Side-chain substitutions in a nanobody against a CHC2 zinc finger

The target is a CHC2 zinc finger from Pseudomonadaceae.

Target sequence: MSAPIDVVLQRLDKVKAAGAGKWKACCPAHDDRDPSLSIREAEDGKVLLHCWAGCDTESIAAAIGLTIRDLFPGSSMRPVSSGPSKAARELEATVISIAVEHLRQGRQLSAADRDRYETAKRRLGVAV

Starting nanobody, numbered sequentially rather than by an antibody scheme: DVQLVESGGGLVQPGGSLRLSCVASGFYFLFHAMGWVRQAPGKGLEWVSDIDGIGNTLYADSVKGRFAISRDNAKNTLYLQMNRLKPEDTAVYYCARHSGGGPGGGVDAYDIAGQGTQVTVSS

The predicted pose of the binder on its target:
């Protein structure tokens, strides 16, 4: 069984250690070029998240395919595969495939389509 | 040049049926959850139904069991099948695109809507 902290960290971008049980990363819930997300593992194994841009914890978890429940060690007695359903993962993969081909053709995505593409990449854990 | 173009409205007797269509262009239709909102004479916007890219649907209580939302991603078209129509269903119906928050969230969840199609249910 992976600990909740391991599940969270593998789904975040630009993770850097910031002391014992502390990390920084780019927040997945907003367009974050510089790490603004603080991550800490509490003594009981609970994952604590704080976005300095003000994103709430539910939004941060959802952006990486998790729920608030996934941040707690007691809930990890079930398999760690609590991410998006198979159908939802297939949709996100399809969105990425279409967007990648669009960009390969030298075309620009509209703002709305680009935001959707970036969200799909975050949900599936695909690095930029 | 994002466009949402509704059609299929009209005058129908109570108990009748109509099917609304909305053709989308200027964006990747599959990328976005879509919905229907309506505005009755002299009233504010009322959320009707949403559908996401994989076909999950939500309905307002006032239309559940009577209306069916669907989409054809290959044709960039959103549909609303309206059955057992009542006079209180009289409204302009707008096709709308979600702002990326997913289905649900009411009328504030939309970032663009079409010009609407009139549905009038009267004897």
């Amino acid at each position: 069984m992976s600990a909740p902290i391991d599940v969270v960290l593998q789904r975040l971008d630009k993770v850097k250690a910031a002391g014992a049980g502390k990390w920084k990363a780019c927040c997945p819930a907003h367009d974050d070029r510089d790490p603004s997300l603080s991550i800490r593992e509490a003594e009981d194994g609970k994952v604590l998240l704080h976005c300095w841009a003000g994103c709430d914890t539910e939004s941060i978890a959802a952006a990486i395919g998790l729920t608030i429940r996934d941040l707690f060690p007691g809930s990890s007695m079930r398999p760690v595969s609590s991410g998006p359903s198979k159908a939802a993962r297939e949709l996100e993969a399809t969105v990425i495939s279409i967007a990648v081909e669009h960009l390969r053709q030298g075309r620009q995505l509209s703002a709305a389509d680009r935001d959707r593409y970036e969200t799909a990449k975050r949900r599936l854990g695909v690095a930029v | 040049d994002v466009q949402l173009v509704e059609s299929g409205g009209g005058l129908v007797q109570p108990g009748g049926s109509l099917r609304l269509s909305c053709v989308a262009s200027g964006f990747y239709f599959l990328f976005h959850a879509m919905g229907w909102v309506r505005q009755a004479p002299g009233k504010g916007l009322e959320w009707v139904s949403d559908i996401d890219g994989i076909g999950n649907t939500l309905y307002a209580d006032s239309v559940k069991g009577r209306f069916a939302i669907s989409r054809d991603n290959a044709k960039n078209t959103l549909y609303l099948q309206m059955n057992r129509l009542k006079p209180e269903d009289t409204a302009v119906y707008y096709c709308a695109r979600h702002s990326g928050g997913g289905p649900g969230g009411g009328v504030d969840a939309y970032d663009i809507a079409g010009q609407g199609t009139q549905v009038t249910v009267s004897s």

Every interface here is generated by a model and then scored, so structures and binding effects alike are predictions, not measurements.

The first variant carries Phe31Trp in the nanobody and is less likely to bind, by the model, than the starting design. Phe31 rests against target Val95, Ile98, Ala99, Asp113 and Arg116, with a backbone hydrogen bond to Arg116. The tryptophan variant cannot be placed reliably, perhaps because a double ring is too large for this space between helical residues.

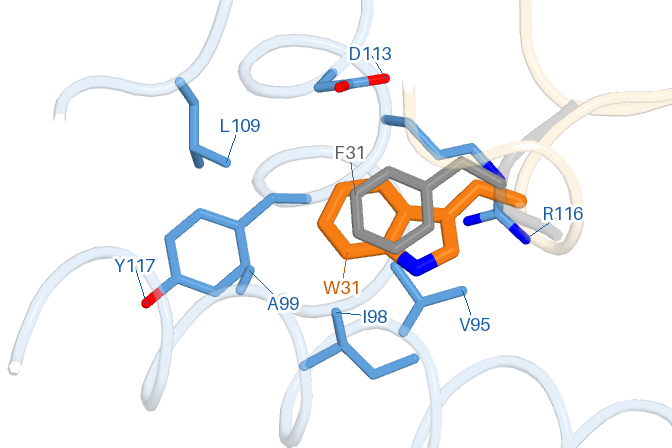
Phe31Trp laid onto the earlier pose, with the old side chain gray, the new one orange and target residues, including Val95, Ile98 and Arg116, blue. In every panel, a dashed line is a polar contact in that particular model; only those that persist from model to model count as bonds in the text.

His32Leu is far inferior to the starting design by the score. The binder's histidine lies against target Ala112 and hydrogen-bonds to Asp113. Leucine's side chain cannot make that bond and would put hydrocarbon beside a charged group, which may explain why no dependable pose emerges.

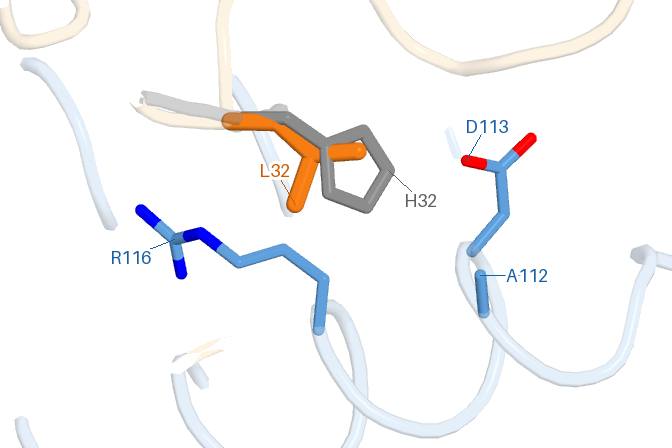
His32Leu laid onto the earlier pose, beside target Ala112, Asp113 and Arg116.

With Tyr28His, the model rates binding as less likely, so the starting design remains the running best. Tyr28 contacts target Ile98, His102, Leu109 and Asp113, with a hydrogen bond to His102 and a backbone one to Asp113. The variant's placement is uncertain, but a smaller ring probably cannot span the same surface.

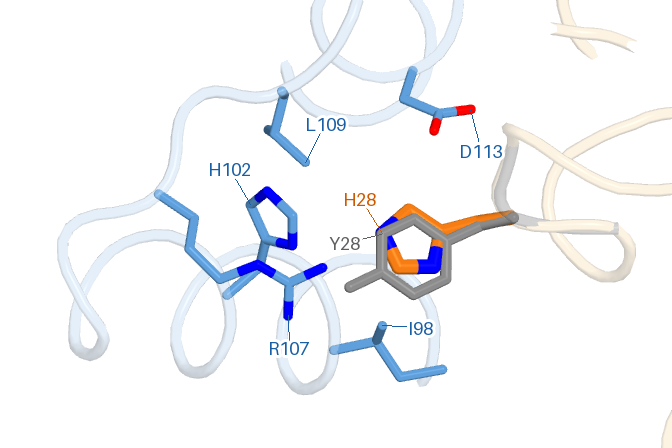
Tyr28His on the earlier pose, near target Ile98, His102, Leu109 and Asp113.

Phe31Met makes the nanobody far less likely to bind, by the model, and yields no trustworthy pose. Methionine is hydrophobic, but it is flexible and lacks a flat face. The target patch around Val95 and Ile98 seems to need the shape of phenylalanine as well as its nonpolar character.

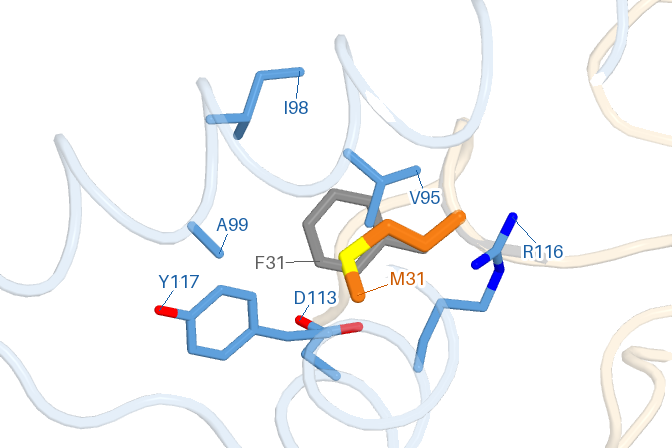
Phe31Met on the earlier pose, among target Val95, Ile98, Ala99 and Arg116.

Pro103Met is superior by the score and becomes the running best. The proline has no consistent contact with the target, while the methionine just grazes target Ala29 in a different binding pose. So faint a contact does not explain the gain, though removing proline's backbone constraint may let the binder loop rearrange.

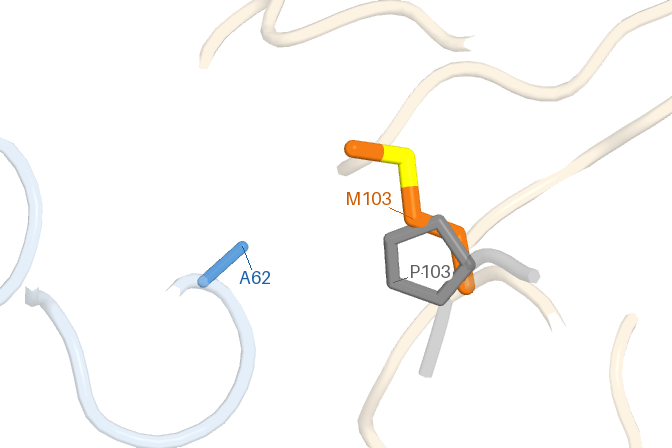
Pro103Met near target Ala62, with the old binder laid onto the new pose.

Gly101Tyr, added on top of Met103, is far inferior to the running best by the score. Gly101 only brushes target Arg116 and Arg123, and with tyrosine the model settles on no clear arrangement. The loop may need a backbone shape that glycine adopts more easily, or it may lack room for a ring.

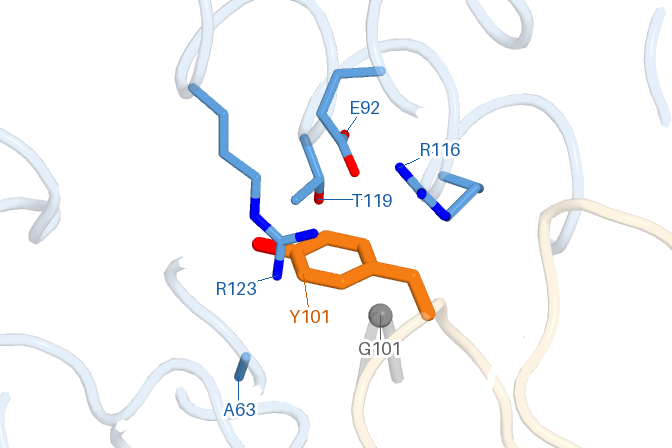
Gly101Tyr on the earlier pose, near target Glu92, Arg116, Thr119 and Arg123.

The Phe27Ile variant is far less likely to bind, by the model. The binder's Phe27 makes only glancing contact with target Asp113, and the variant has no reliable pose, so contacts do not account for the size of the loss. The ring might support the loop that presents binder Tyr28 and Phe31.

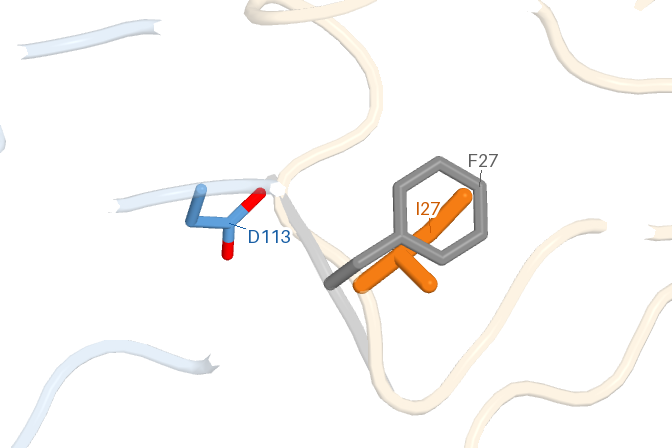
Phe27Ile on the earlier pose, beside target Asp113.

By the score, Ile54Phe is far inferior to the running best. Ile54 fits against target Ala87, Ala88 and Leu91, a nonpolar stretch of helix, whereas the phenylalanine variant cannot be positioned with confidence. A compact, branched side chain plausibly suits this surface better than a longer, rigid ring.

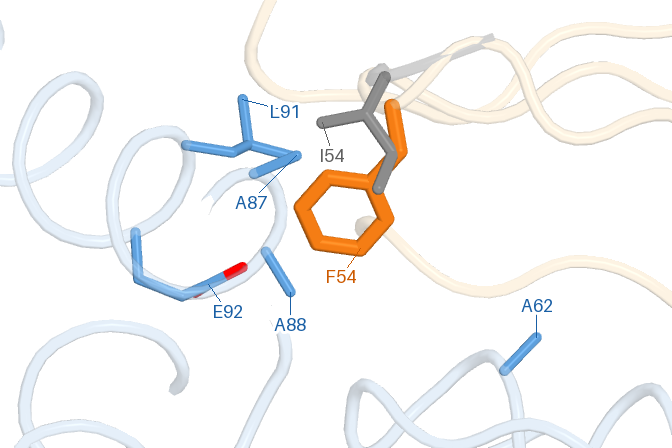
Ile54Phe on the earlier pose, near target Ala87, Ala88 and Leu91.

Gly102Asp is more likely to bind, by the model, and joins Met103 in the running best. The glycine only skims target Pro28, while the aspartate forms a salt bridge with target Arg123. The pose shifts and binder Tyr28 stops packing against target Asp113, so the new pairing of opposite charges appears to outweigh that loss.

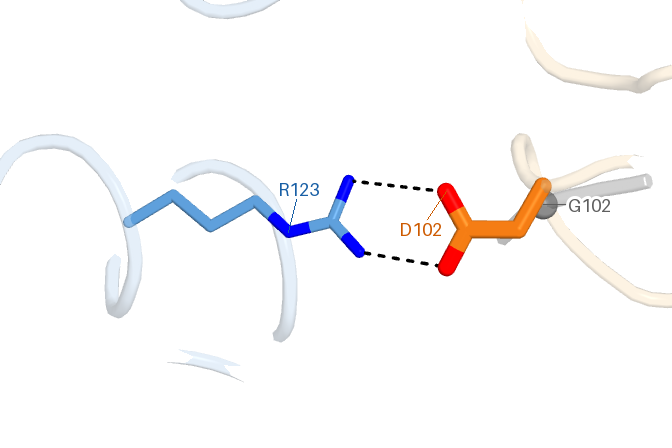
Gly102Asp and target Arg123, with the old binder laid onto the new pose.

Gly101Gln is far inferior to this new running best by the score. Where glycine lightly touches target Arg116, glutamine packs against it, and the pose shifts. The fuller contact does not explain the decline. Since tyrosine also fares badly here, the likelier reading is that the binder loop relies on glycine's small size or flexibility.

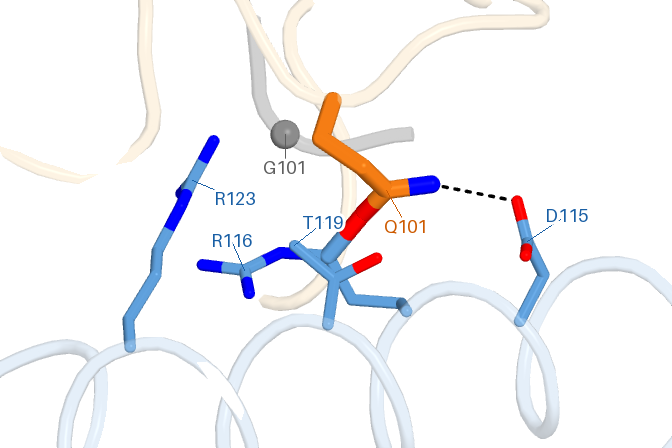
Gly101Gln with target Asp115, Arg116, Thr119 and Arg123.

The model rates Gly53Leu far less likely to bind. The binder's Gly53 sits just within reach of target Leu91, and the leucine variant has no dependable pose. Although pairing leucines sounds favorable, the added bulk may crowd the interface or distort the turn that carries binder Ile54.

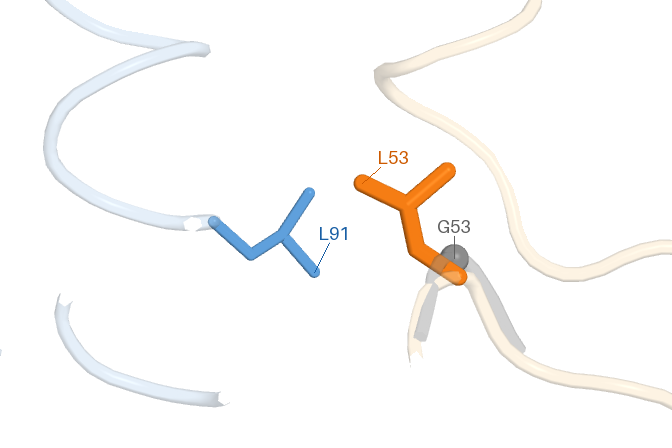
Gly53Leu on the earlier pose, beside target Leu91.

Gly105Pro is about level with the running best by the score and is not carried forward. Neither residue keeps any contact with the target. The pose shifts and binder Tyr28 regains packing against target Leu109 and Asp113, without a net benefit. Unlike positions 53 and 101, this glycine site appears to tolerate its replacement.

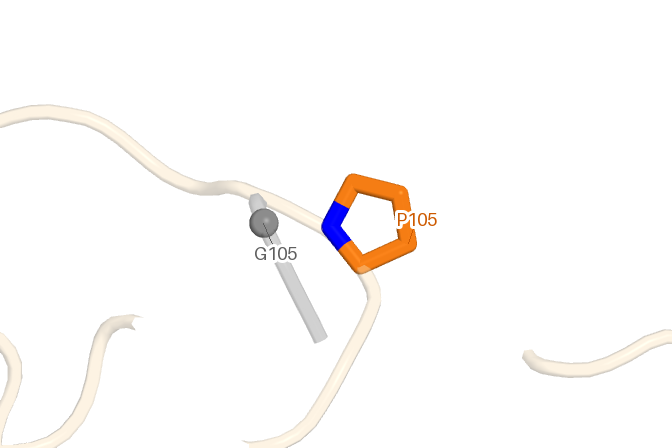
Gly105Pro, with the old binder laid onto the new pose and no target residue near enough to draw.

With Tyr28Thr, binding is far less likely, by the model. In the running best, Tyr28 lies against target Ile98 and His102 and hydrogen-bonds to the latter. Threonine also has a hydroxyl, but on a much shorter side chain, and its variant's pose is uncertain. Together with the histidine result, this suggests that the position needs tyrosine's reach.

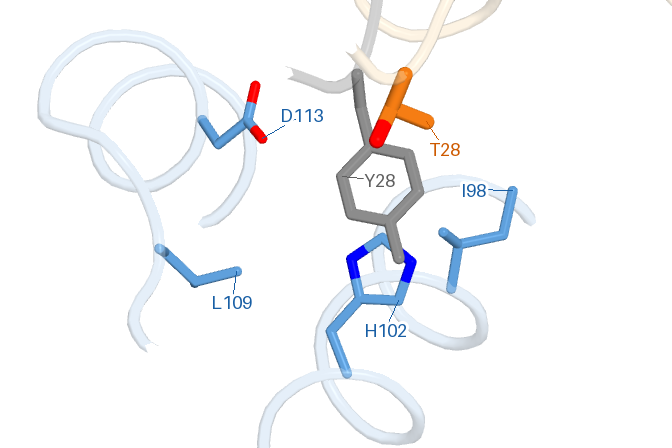
Tyr28Thr with target Ile98, His102, Leu109 and Asp113.

Phe31Arg comes out far inferior by the score, with no convincing pose. Arginine could in principle pair with target Asp113, but it also brings a charge to the nonpolar Val95, Ile98 and Ala99 that phenylalanine covers. Like tryptophan and methionine, it probably fails to match the shape of that patch.

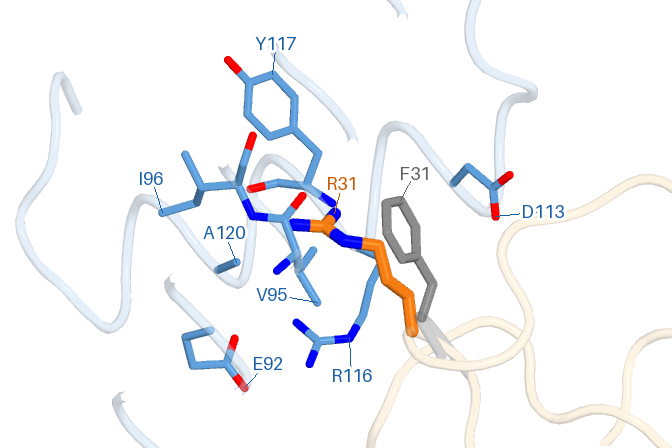
Phe31Arg on the earlier pose, near target Glu92, Val95, Asp113 and Arg116.

His32Tyr is more likely to bind, by the model, and becomes the running best. Like histidine, tyrosine rests on target Ala112 and hydrogen-bonds to Asp113, and it adds hydrogen bonds to the backbone of both residues. The pose shifts, and binder Phe31 loses contact with target Ala99. The gain plausibly comes from extending polar contacts that leucine cannot offer.

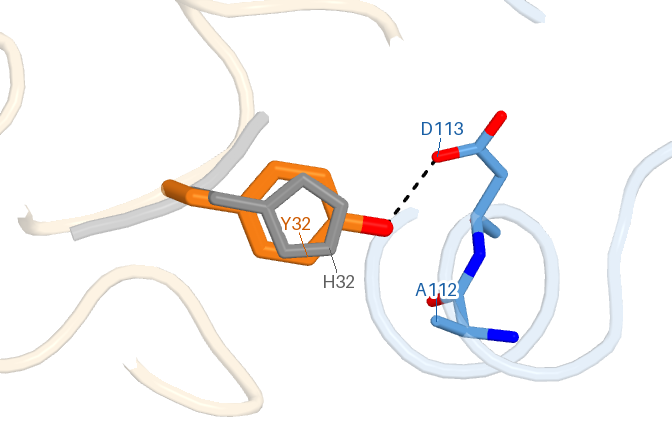
His32Tyr with target Ala112 and Asp113.

The best design overall combines Pro103Met, Gly102Asp and His32Tyr. It is far superior to the starting design by the score, and its interface is predicted with moderate confidence.

Final sequence: DVQLVESGGGLVQPGGSLRLSCVASGFYFLFYAMGWVRQAPGKGLEWVSDIDGIGNTLYADSVKGRFAISRDNAKNTLYLQMNRLKPEDTAVYYCARHSGGDMGGGVDAYDIAGQGTQVTVSS

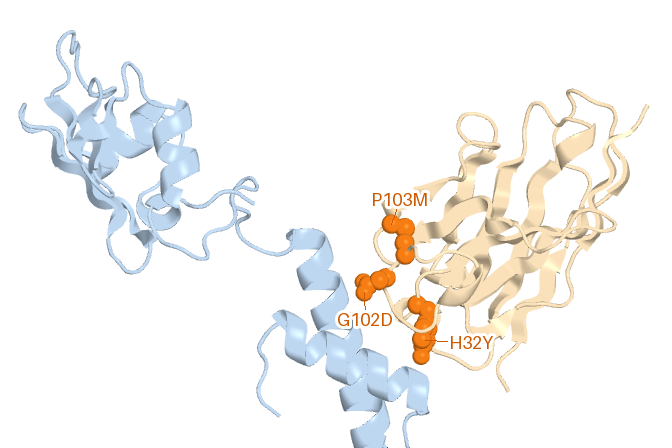
The whole final complex, with the target pale blue, the binder pale orange and the side chains that differ from the start as orange spheres.

The predictions favor a binder that covers the target's nonpolar helical surface with closely fitting side chains. Binder Phe31 lies against target Val95, Ile98, Asp113 and Arg116, while binder Tyr28 reaches target Ile98 and hydrogen-bonds to His102. A branched aliphatic residue at binder position 54 suits target Ala87, Ala88 and Leu91. Binder Leu30, which is never varied, contacts target Leu91 and Thr94.

Around that core, the model favors specific polar partners: tyrosine at binder position 32 for target Ala112 and Asp113, and aspartate at 102 for target Arg123. It also prefers methionine to proline at 103, for reasons the contacts leave open.

The predictions argue against changing the binder's aromatic residues at 27, 28 and 31, putting a purely nonpolar side chain at 32, or placing a ring at 54. They also favor keeping Gly53 and Gly101, where every larger residue tried sharply lowers the predicted likelihood of binding even though the glycines themselves make little contact.